Student: The target is a carbohydrate-binding protein from Actinomycetes, or possibly one domain of it: MNRWKSSPHRYPPDYADSWVENSVFAPVAGGYTLHVGYANGSGATASHGLVVNGNSQGVLSYPVTGWDNWQPVSVTLNAGWNTIRLTKGDLHTEVDYLELQ

The starting binder is this nanobody: QVQLAESGGGLVQAGGSLRLSCAASGRTSNLYKIGWFRQAPGKERDFVAGIYLSSGTTYYADSVKGRFTITRDNYKNTLYLQMDSLKPEDTAVYYCKGFYTDESTRSVEEVWGQGTLVTVSS

The predicted pose of the binder on its target:
Amino acid sequence: MNRWKSSPHRYPPDYADSWVENSVFAPVAGGYTLHVGYANGSGATASHGLVVNGNSQGVLSYPVTGWDNWQPVSVTLNAGWNTIRLTKGDLHTEVDYLELQ
Amino acid sequence: QVQLAESGGGLVQAGGSLRLSCAASGRTSNLYKIGWFRQAPGKERDFVAGIYLSSGTTYYADSVKGRFTITRDNYKNTLYLQMDSLKPEDTAVYYCKGFYTDESTRSVEEVWGQGTLVTVSS
């Protein structure tokens, strides 16, 4: 199983001090490509801050797109469950899922 | 599990209208987004329109913007696609696709309906 739903009852983190958090499972520790499924209809590039297991990884950008898109990002994960937090960035995008590759 | 059933397809002249229905049954409270796709003969399934159920945000393929409108009846667990100003290139089998969450694993699951044929004659 490689794809986990972003919280279905939470709007993306659109205001200061808000965030959305998910867990993903890695069978072994190491480097993974994380796909963040999204839909950005805002008219310009949206963004979130990315935090992995409490460690900031910088900004994840979401180009303007229609439906059912994803952005890749490289992450280093522990074996087992890992915490991925998306914090407020610019504009708005829907976040669907996290998927490990 | 969630099941989807499409209806409302048929034969219509160019410039005409149809309304498709996608009725959801089963554990529908776990649905978080649902959309319409279409497949013309010899082509891949292409996105048409979709909605995020919690926010109500809708998305449309450029080819259908201004002509197609999603609406829903949450009481009946049914999504509608109102198709106006139909063109021959809209001819396809239309499928609804649901996305839902398995509560125990939090994984995303997908389900397709059986499809409904729309034929737009010139």
């Amino acid at each position: 199983m490689n794809r986990w739903k972003s919280s279905p009852h939470r709007y993306p983190p659109d205001y200061a001090d808000s965030w959305v958090e998910n867990s993903v499972f890695a069978p072994v520790a190491g480097g993974y490509t994380l796909h963040v499924g999204y839909a950005n209809g805002s008219g310009a590039t949206a963004s979130h801050g990315l935090v992995v297991n409490g460690n900031s990884q910088g900004v994840l950008s979401y180009p303007v797109t229609g439906w059912d898109n994803w952005q890749p990002v490289s992450v280093t994960l522990n074996a087992g469950w890992n915490t991925i937090r998306l914090t407020k960035g610019d504009l708005h995008t829907e976040v669907d899922y996290l998927e490990l590759q | 599990q969630v099941q989807l059933a499409e209806s409302g397809g048929g034969l219509v002249q160019a410039g005409g209208s149809l309304r498709l229905s996608c009725a959801a049954s089963g554990r529908t409270s776990n649905l978080y987004k649902i959309g319409w796709f279409r497949q013309a003969p010899g082509k891949e399934r292409d996105f048409v329109a979709g909605i995020y159920l919690s926010s109500g945000t809708t998305y449309y393929a450029d080819s259908v913007k201004g002509r197609f409108t999603i609406t829903r009846d949450n009481y009946k667990n049914t999504l509608y696609l109102q198709m106006d100003s139909l063109k021959p290139e809209d001819t396809a089998v239309y499928y609804c696709k649901g996305f839902y969450t398995d509560e125990s694993t939090r994984s995303v699951e997908e389900v397709w309906g059986q499809g409904t044929l729309v034929t737009v004659s010139s």

How does it sit on the target?

Tutor: All the structures and binding changes here come from computation, not measurement. Numbering is sequential along each chain rather than by an antibody scheme.

The binder's Lys33, Phe47, Tyr52 and Tyr59 gather around Trp67 in a target loop. Nearby, a target strand presents two acids: Asp96 forms a salt bridge with binder Lys33 and a hydrogen bond with binder Tyr52, while Glu94 accepts hydrogen bonds from binder Ser55 and Thr57. CDR3 lies along the target's N-terminal stretch, meeting Met1, Arg3 and Lys5.

Student: Binder Ile34, in CDR1, only grazes target Trp67. Does changing isoleucine 34 to methionine disrupt association?

Tutor: Yes, association is predicted to be disrupted, so the starting design remains the parent, the one we build on. No reliable pose emerges, leaving no contacts to explain the loss. The branched isoleucine may help support the binder's own fold.

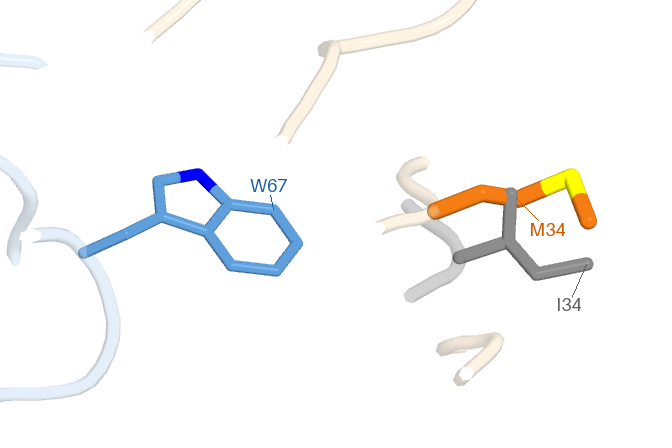
Isoleucine 34 to methionine, with the old side chain gray, the new one orange and target Trp67 blue. Each close-up shows one of several predicted models, with close polar atoms joined by dashes; some don't hold up in repeat predictions, and the text doesn't count them.

Student: Binder Tyr32, also in CDR1, rests against target Lys5. If tyrosine 32 to tryptophan were the only difference from the parent, would binding remain the same?

Tutor: No, it is predicted to increase, and this design becomes the parent. Trp32 packs against target Pro8 and Asp96. The larger indole probably reaches surface that tyrosine leaves uncovered.

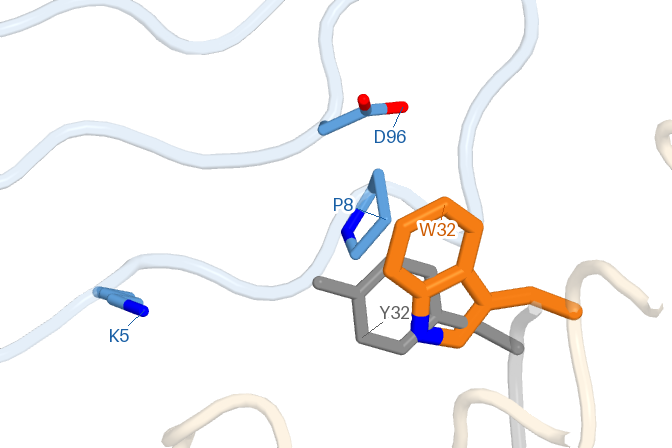
Tyrosine 32 to tryptophan, with target Lys5, Pro8 and Asp96.

Student: In CDR2, Tyr59 hydrogen-bonds to the backbone of target Ala39 and lies against Ala39, Asn40, Gly41, Gly66 and Trp67. In which direction does tyrosine 59 to phenylalanine push binding?

Tutor: Upward in the prediction, so the substitution is kept. Phe59 covers the same residues without the hydrogen bond, while binder Trp32 loses touch with target Pro8. This glycine-rich patch seems to suit a plain ring, perhaps because the hydroxyl's bond does not repay the cost of removing it from water.

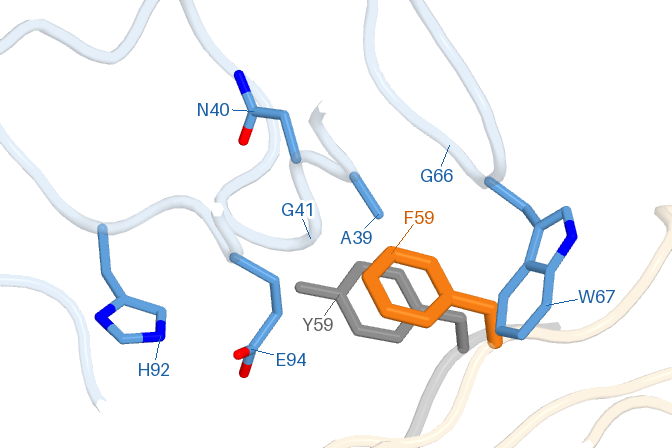
Tyrosine 59 to phenylalanine, with target Ala39, Asn40, Gly41, Gly66 and Trp67.

Student: Ser107 in CDR3 just brushes target Arg3. What does serine 107 to glutamate do to complex formation?

Tutor: It is predicted to leave complex formation about the same, and the parent stays. Glu107 only skims target Asn2 and Arg3, while binder Trp32 regains target Pro8. No salt bridge forms with the arginine, so a nearby opposite charge is apparently not enough.

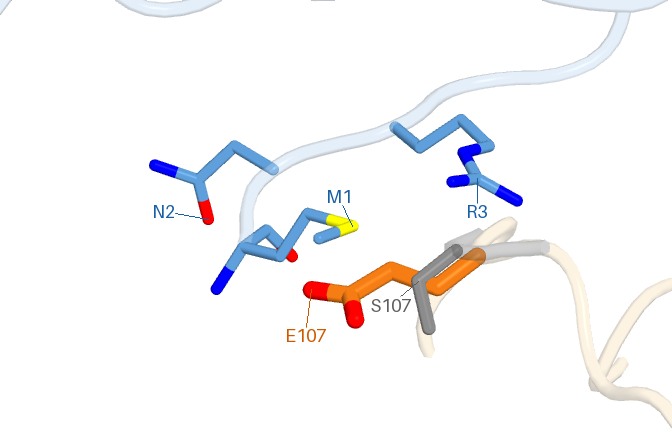
Serine 107 to glutamate, with target Met1, Asn2 and Arg3.

Student: Tyr52 in CDR2 contacts target Ala39, Trp67, Glu94 and Asp96, hydrogen-bonding to the last. Does tyrosine 52 to methionine disrupt association?

Tutor: Yes, predicted association is severely disrupted, and Tyr52 stays. The design has no dependable pose. Methionine offers neither a flat ring nor a hydroxyl, so it probably cannot serve both the target's tryptophan and its acids.

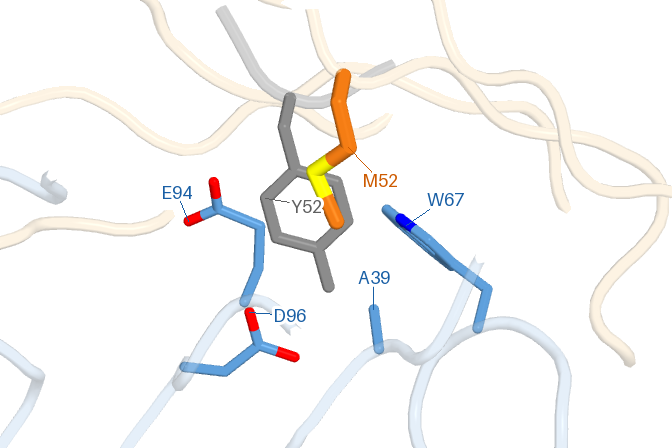
Tyrosine 52 to methionine, with target Ala39, Trp67, Glu94 and Asp96.

Student: Ser29 in CDR1 has no lasting contact with the target. With serine 29 to leucine as the only difference, would binding remain the same?

Tutor: Yes, it is expected to remain much the same, and the substitution is not kept. Leucine makes no steady contact either, so its extra nonpolar surface presumably has nothing to cover.

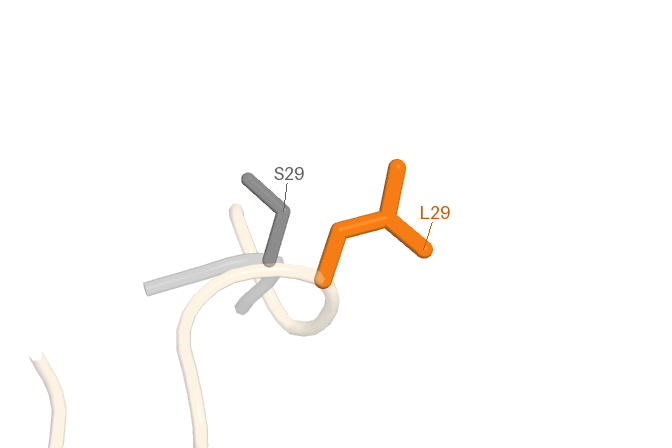
Serine 29 to leucine, with no target residue close enough to draw.

Student: Binder Phe59 covers target Ala39, Asn40, Gly41, Gly66 and Trp67. Which way does phenylalanine 59 to serine push binding?

Tutor: Steeply downward, by prediction, so the parent stands. No pose can be trusted for this design. Serine is likely too small and polar to replace a ring that spans two target loops.

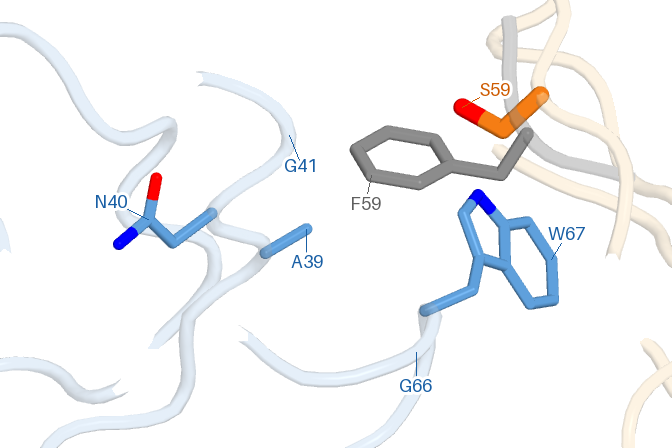
Phenylalanine 59 to serine, with target Ala39, Asn40, Gly41, Gly66 and Trp67.

Student: Starting from that same ring and patch, predict the outcome of phenylalanine 59 to methionine on complex formation.

Tutor: Complex formation is predicted to be disfavoured, and Phe59 stays. Methionine reaches the patch except for target Asn40. Binder Ser55 and Thr57 lose their hydrogen bonds to target Glu94, and binder Tyr52 leaves target Ala39. Binder Phe37 now meets target Trp67, and binder Lys97 forms a salt bridge with target Asp68, though binder Glu110 brings a like charge close to that acid. A flexible chain may position CDR2 less well than a rigid ring.

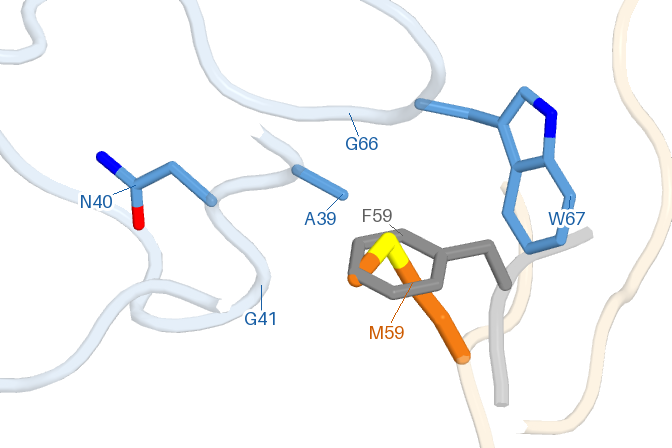
Phenylalanine 59 to methionine, with target Ala39, Asn40, Gly41, Gly66 and Trp67.

Student: Leu53 in CDR2 makes no consistent target contact. Does leucine 53 to phenylalanine disrupt association?

Tutor: No, association is predicted to be promoted, and this design is the new parent. Phe53 has no consistent target contact either, so the contacts do not explain the gain. It might steady the loop that carries binder Tyr52, but that is conjecture.

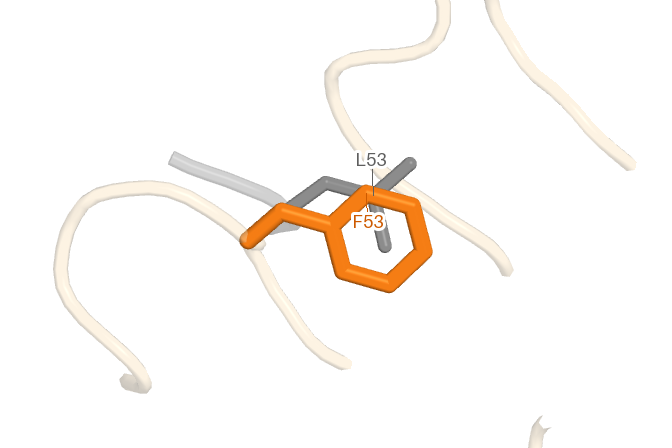
Leucine 53 to phenylalanine, with no target residue near enough to show.

Student: Its neighbour Ser54 also lacks a steady partner on the target. If serine 54 to lysine were the only change, would binding remain the same?

Tutor: Yes, computed binding is about the same, so serine is retained. Lys54 does lean on target Tyr11, but this peripheral contact may gain only as much as it costs to restrain a long side chain.

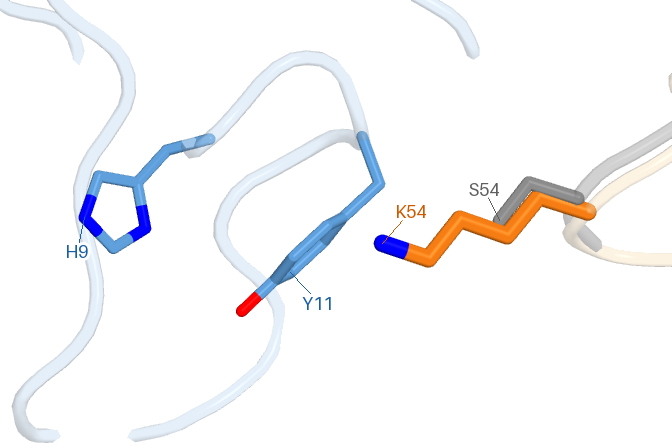
Serine 54 to lysine, with target His9 and Tyr11.

Student: Binder Tyr52 still sits among target Ala39, Trp67, Glu94 and Asp96. In which direction does tyrosine 52 to asparagine push binding?

Tutor: Downward, as modelled, and the parent is unchanged. Asn52 hydrogen-bonds to target Trp67 and Glu94 and presses against the latter. The pose shifts: binder Lys33 gains a hydrogen bond to the backbone of target Trp67 and packing against Asp96, and binder Phe37 reaches target Trp67. The new contacts seem to compensate only partly for the missing ring.

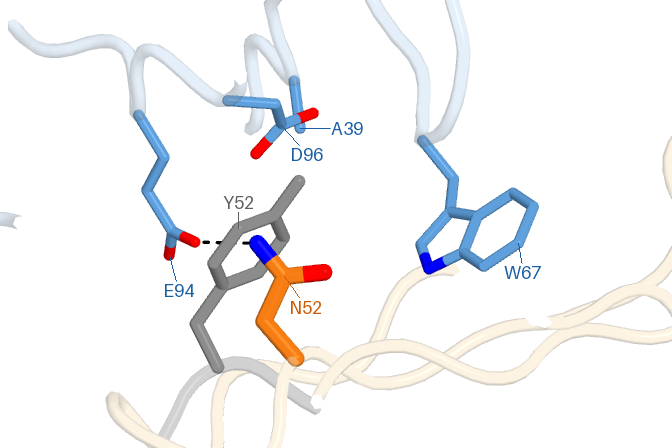
Tyrosine 52 to asparagine, with target Ala39, Trp67, Glu94 and Asp96.

Student: Given that this tyrosine touches both target acids, what does tyrosine 52 to lysine do to complex formation?

Tutor: Complex formation is predicted to be strongly disfavoured, so the design is set aside. It has no credible pose to inspect. A complementary charge apparently cannot replace the ring's shape, and binder Lys33 already pairs with target Asp96.

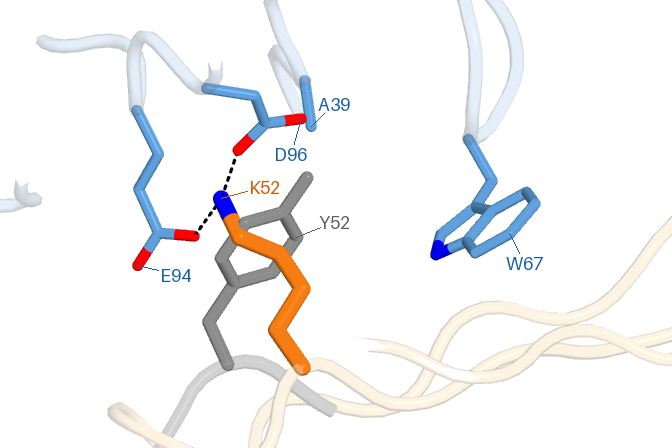
Tyrosine 52 to lysine, with target Ala39, Trp67, Glu94 and Asp96.

Student: Asn30 in CDR1 has no regular contact with the target. Does asparagine 30 to tyrosine disrupt association?

Tutor: No, predicted association is essentially unaffected, and the parent stays. Tyr30 makes only glancing contact with target Arg10, probably too little to matter.

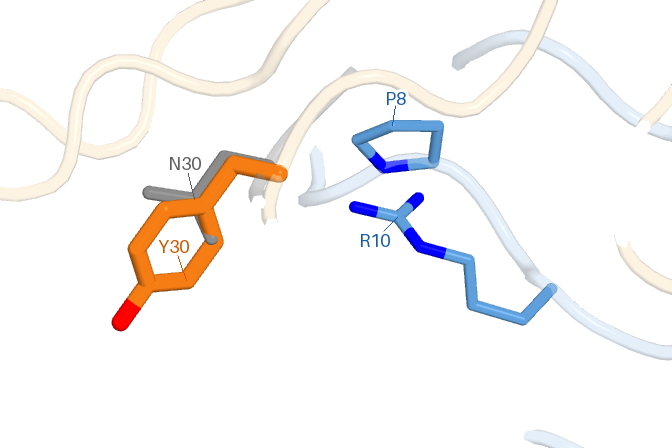
Asparagine 30 to tyrosine, with target Pro8 and Arg10.

Student: Binder Phe59 lies over target Ala39, Asn40, Gly41, Gly66 and Trp67. If the reversal, phenylalanine 59 to tyrosine, were the only difference from the present parent, would binding remain the same?

Tutor: No, it is predicted to decrease, so phenylalanine is retained. Tyr59 keeps the packing and hydrogen-bonds to the backbone of target Ala39 and Gly41, but binder Thr57 loses its bond to target Glu94. Accommodating the hydroxyl seems to cost more than its bonds return.

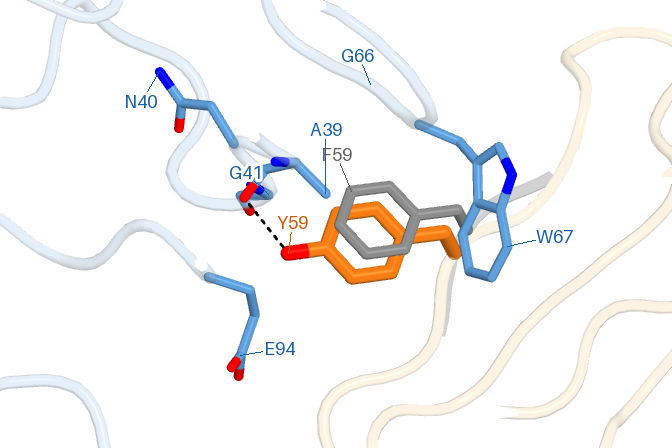
Phenylalanine 59 to tyrosine, with target Ala39, Asn40, Gly41, Gly66, Trp67 and Glu94.

Student: On that same patch, which way does phenylalanine 59 to tryptophan push binding?

Tutor: Far downward in the prediction, and the parent stands. Trp59 touches the same target residues. Binder Glu110 gains a salt bridge with target Arg3, while binder Thr57 again loses its bond to target Glu94. These changes hardly explain so large a drop, though the indole may be too bulky to let CDR2 settle.

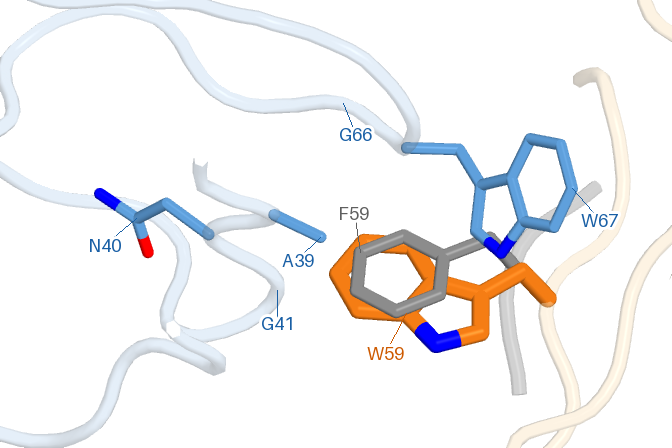
Phenylalanine 59 to tryptophan, with target Ala39, Asn40, Gly41, Gly66 and Trp67.

Student: Thr105 in CDR3 lightly touches target Trp4. Predict the outcome of threonine 105 to tryptophan on complex formation.

Tutor: It is predicted to leave complex formation largely unaffected, so it is not carried forward. Trp105 rests on target Pro8, binder Trp32 and Val108 gain target Tyr97, and binder Lys33 adds packing against target Asp96. The contacts do not reveal why this extra packing brings no benefit.

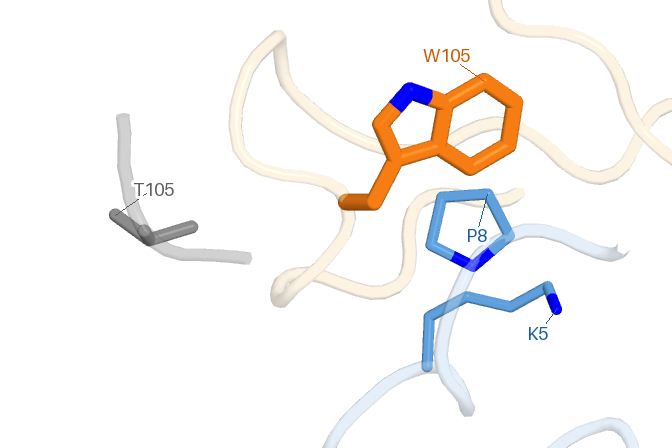
Threonine 105 to tryptophan, with the old binder laid onto the new pose beside target Lys5 and Pro8.

Student: Lys33 in CDR1 lies against target Trp67 and forms the salt bridge with Asp96. Does lysine 33 to aspartate disrupt association?

Tutor: Yes, the predicted disruption is large, and lysine stays. No reliable pose is found. Aspartate would put a negative charge beside the target's acid and remove the long chain lying on its tryptophan, and either could contribute.

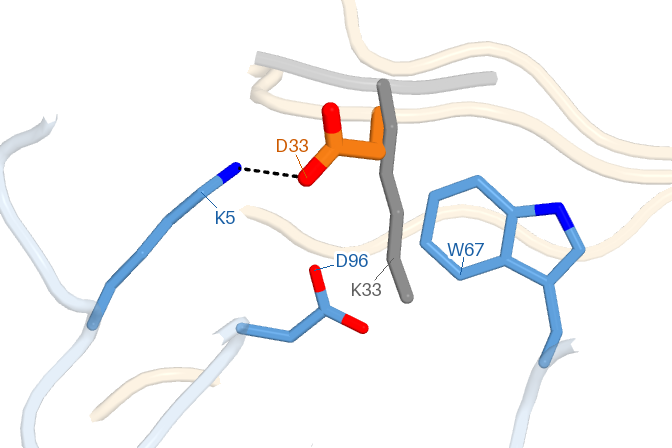
Lysine 33 to aspartate, with target Lys5, Trp67 and Asp96.

Student: In the parent, binder Trp32 now packs against target Lys5 and Asp96 and hydrogen-bonds to that aspartate. With tryptophan 32 to phenylalanine as the only difference, would binding remain the same?

Tutor: No, it is expected to decrease, so tryptophan is kept. Phe32 contacts target His9 and Asp96 but makes no hydrogen bond. The indole's size and its NH donor probably both help here.

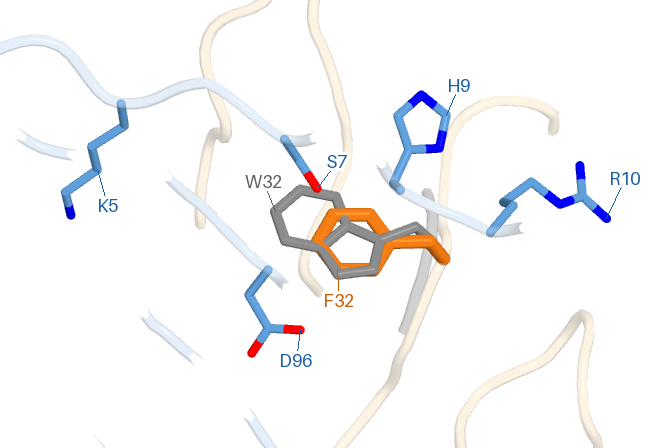
Tryptophan 32 to phenylalanine, with target Lys5, Ser7, His9, Arg10 and Asp96.

Student: Which design comes out best overall?

Tutor: The one combining tyrosine 32 to tryptophan, leucine 53 to phenylalanine and tyrosine 59 to phenylalanine: QVQLAESGGGLVQAGGSLRLSCAASGRTSNLWKIGWFRQAPGKERDFVAGIYFSSGTTFYADSVKGRFTITRDNYKNTLYLQMDSLKPEDTAVYYCKGFYTDESTRSVEEVWGQGTLVTVSS

It is predicted to bind far better than the starting design, although confidence in its modelled interface is only moderate.

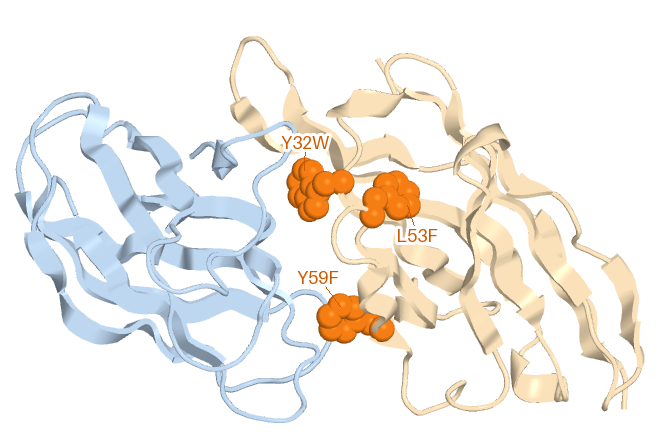
The whole final complex, with the target pale blue, the binder pale orange and the side chains that differ from the start as orange spheres.

Student: So what does this target want from a binder?

Tutor: The predictions favour a binder that surrounds target Trp67 and supplies partners for target Glu94 and Asp96. In the best design, binder Lys33, Phe47, Tyr52, Phe59 and Phe99 enclose the tryptophan. Binder Trp32, Lys33 and Tyr52 engage the aspartate, and the hydroxyls of Ser55 and Thr57 meet the glutamate. In CDR3, Thr101 hydrogen-bonds to target Ser7, and binder Val108 pairs backbone to backbone with target Arg3.

Among the binder side chains compared, they favour a large aromatic donor at 32, a long positive chain at 33, tyrosine's ring and hydroxyl at 52, and a plain phenyl ring at 59. Phenylalanine at 53 helps for reasons the contacts leave open, and isoleucine is preferred to methionine at 34.

They argue against an acid at 33, giving up the ring at 52, and a smaller, more flexible, more polar or bulkier residue at 59. The substitutions at 29, 30, 54, 105 and 107 make little predicted difference, which suggests that fit around the target's tryptophan and two acids matters more than extra contacts at the rim.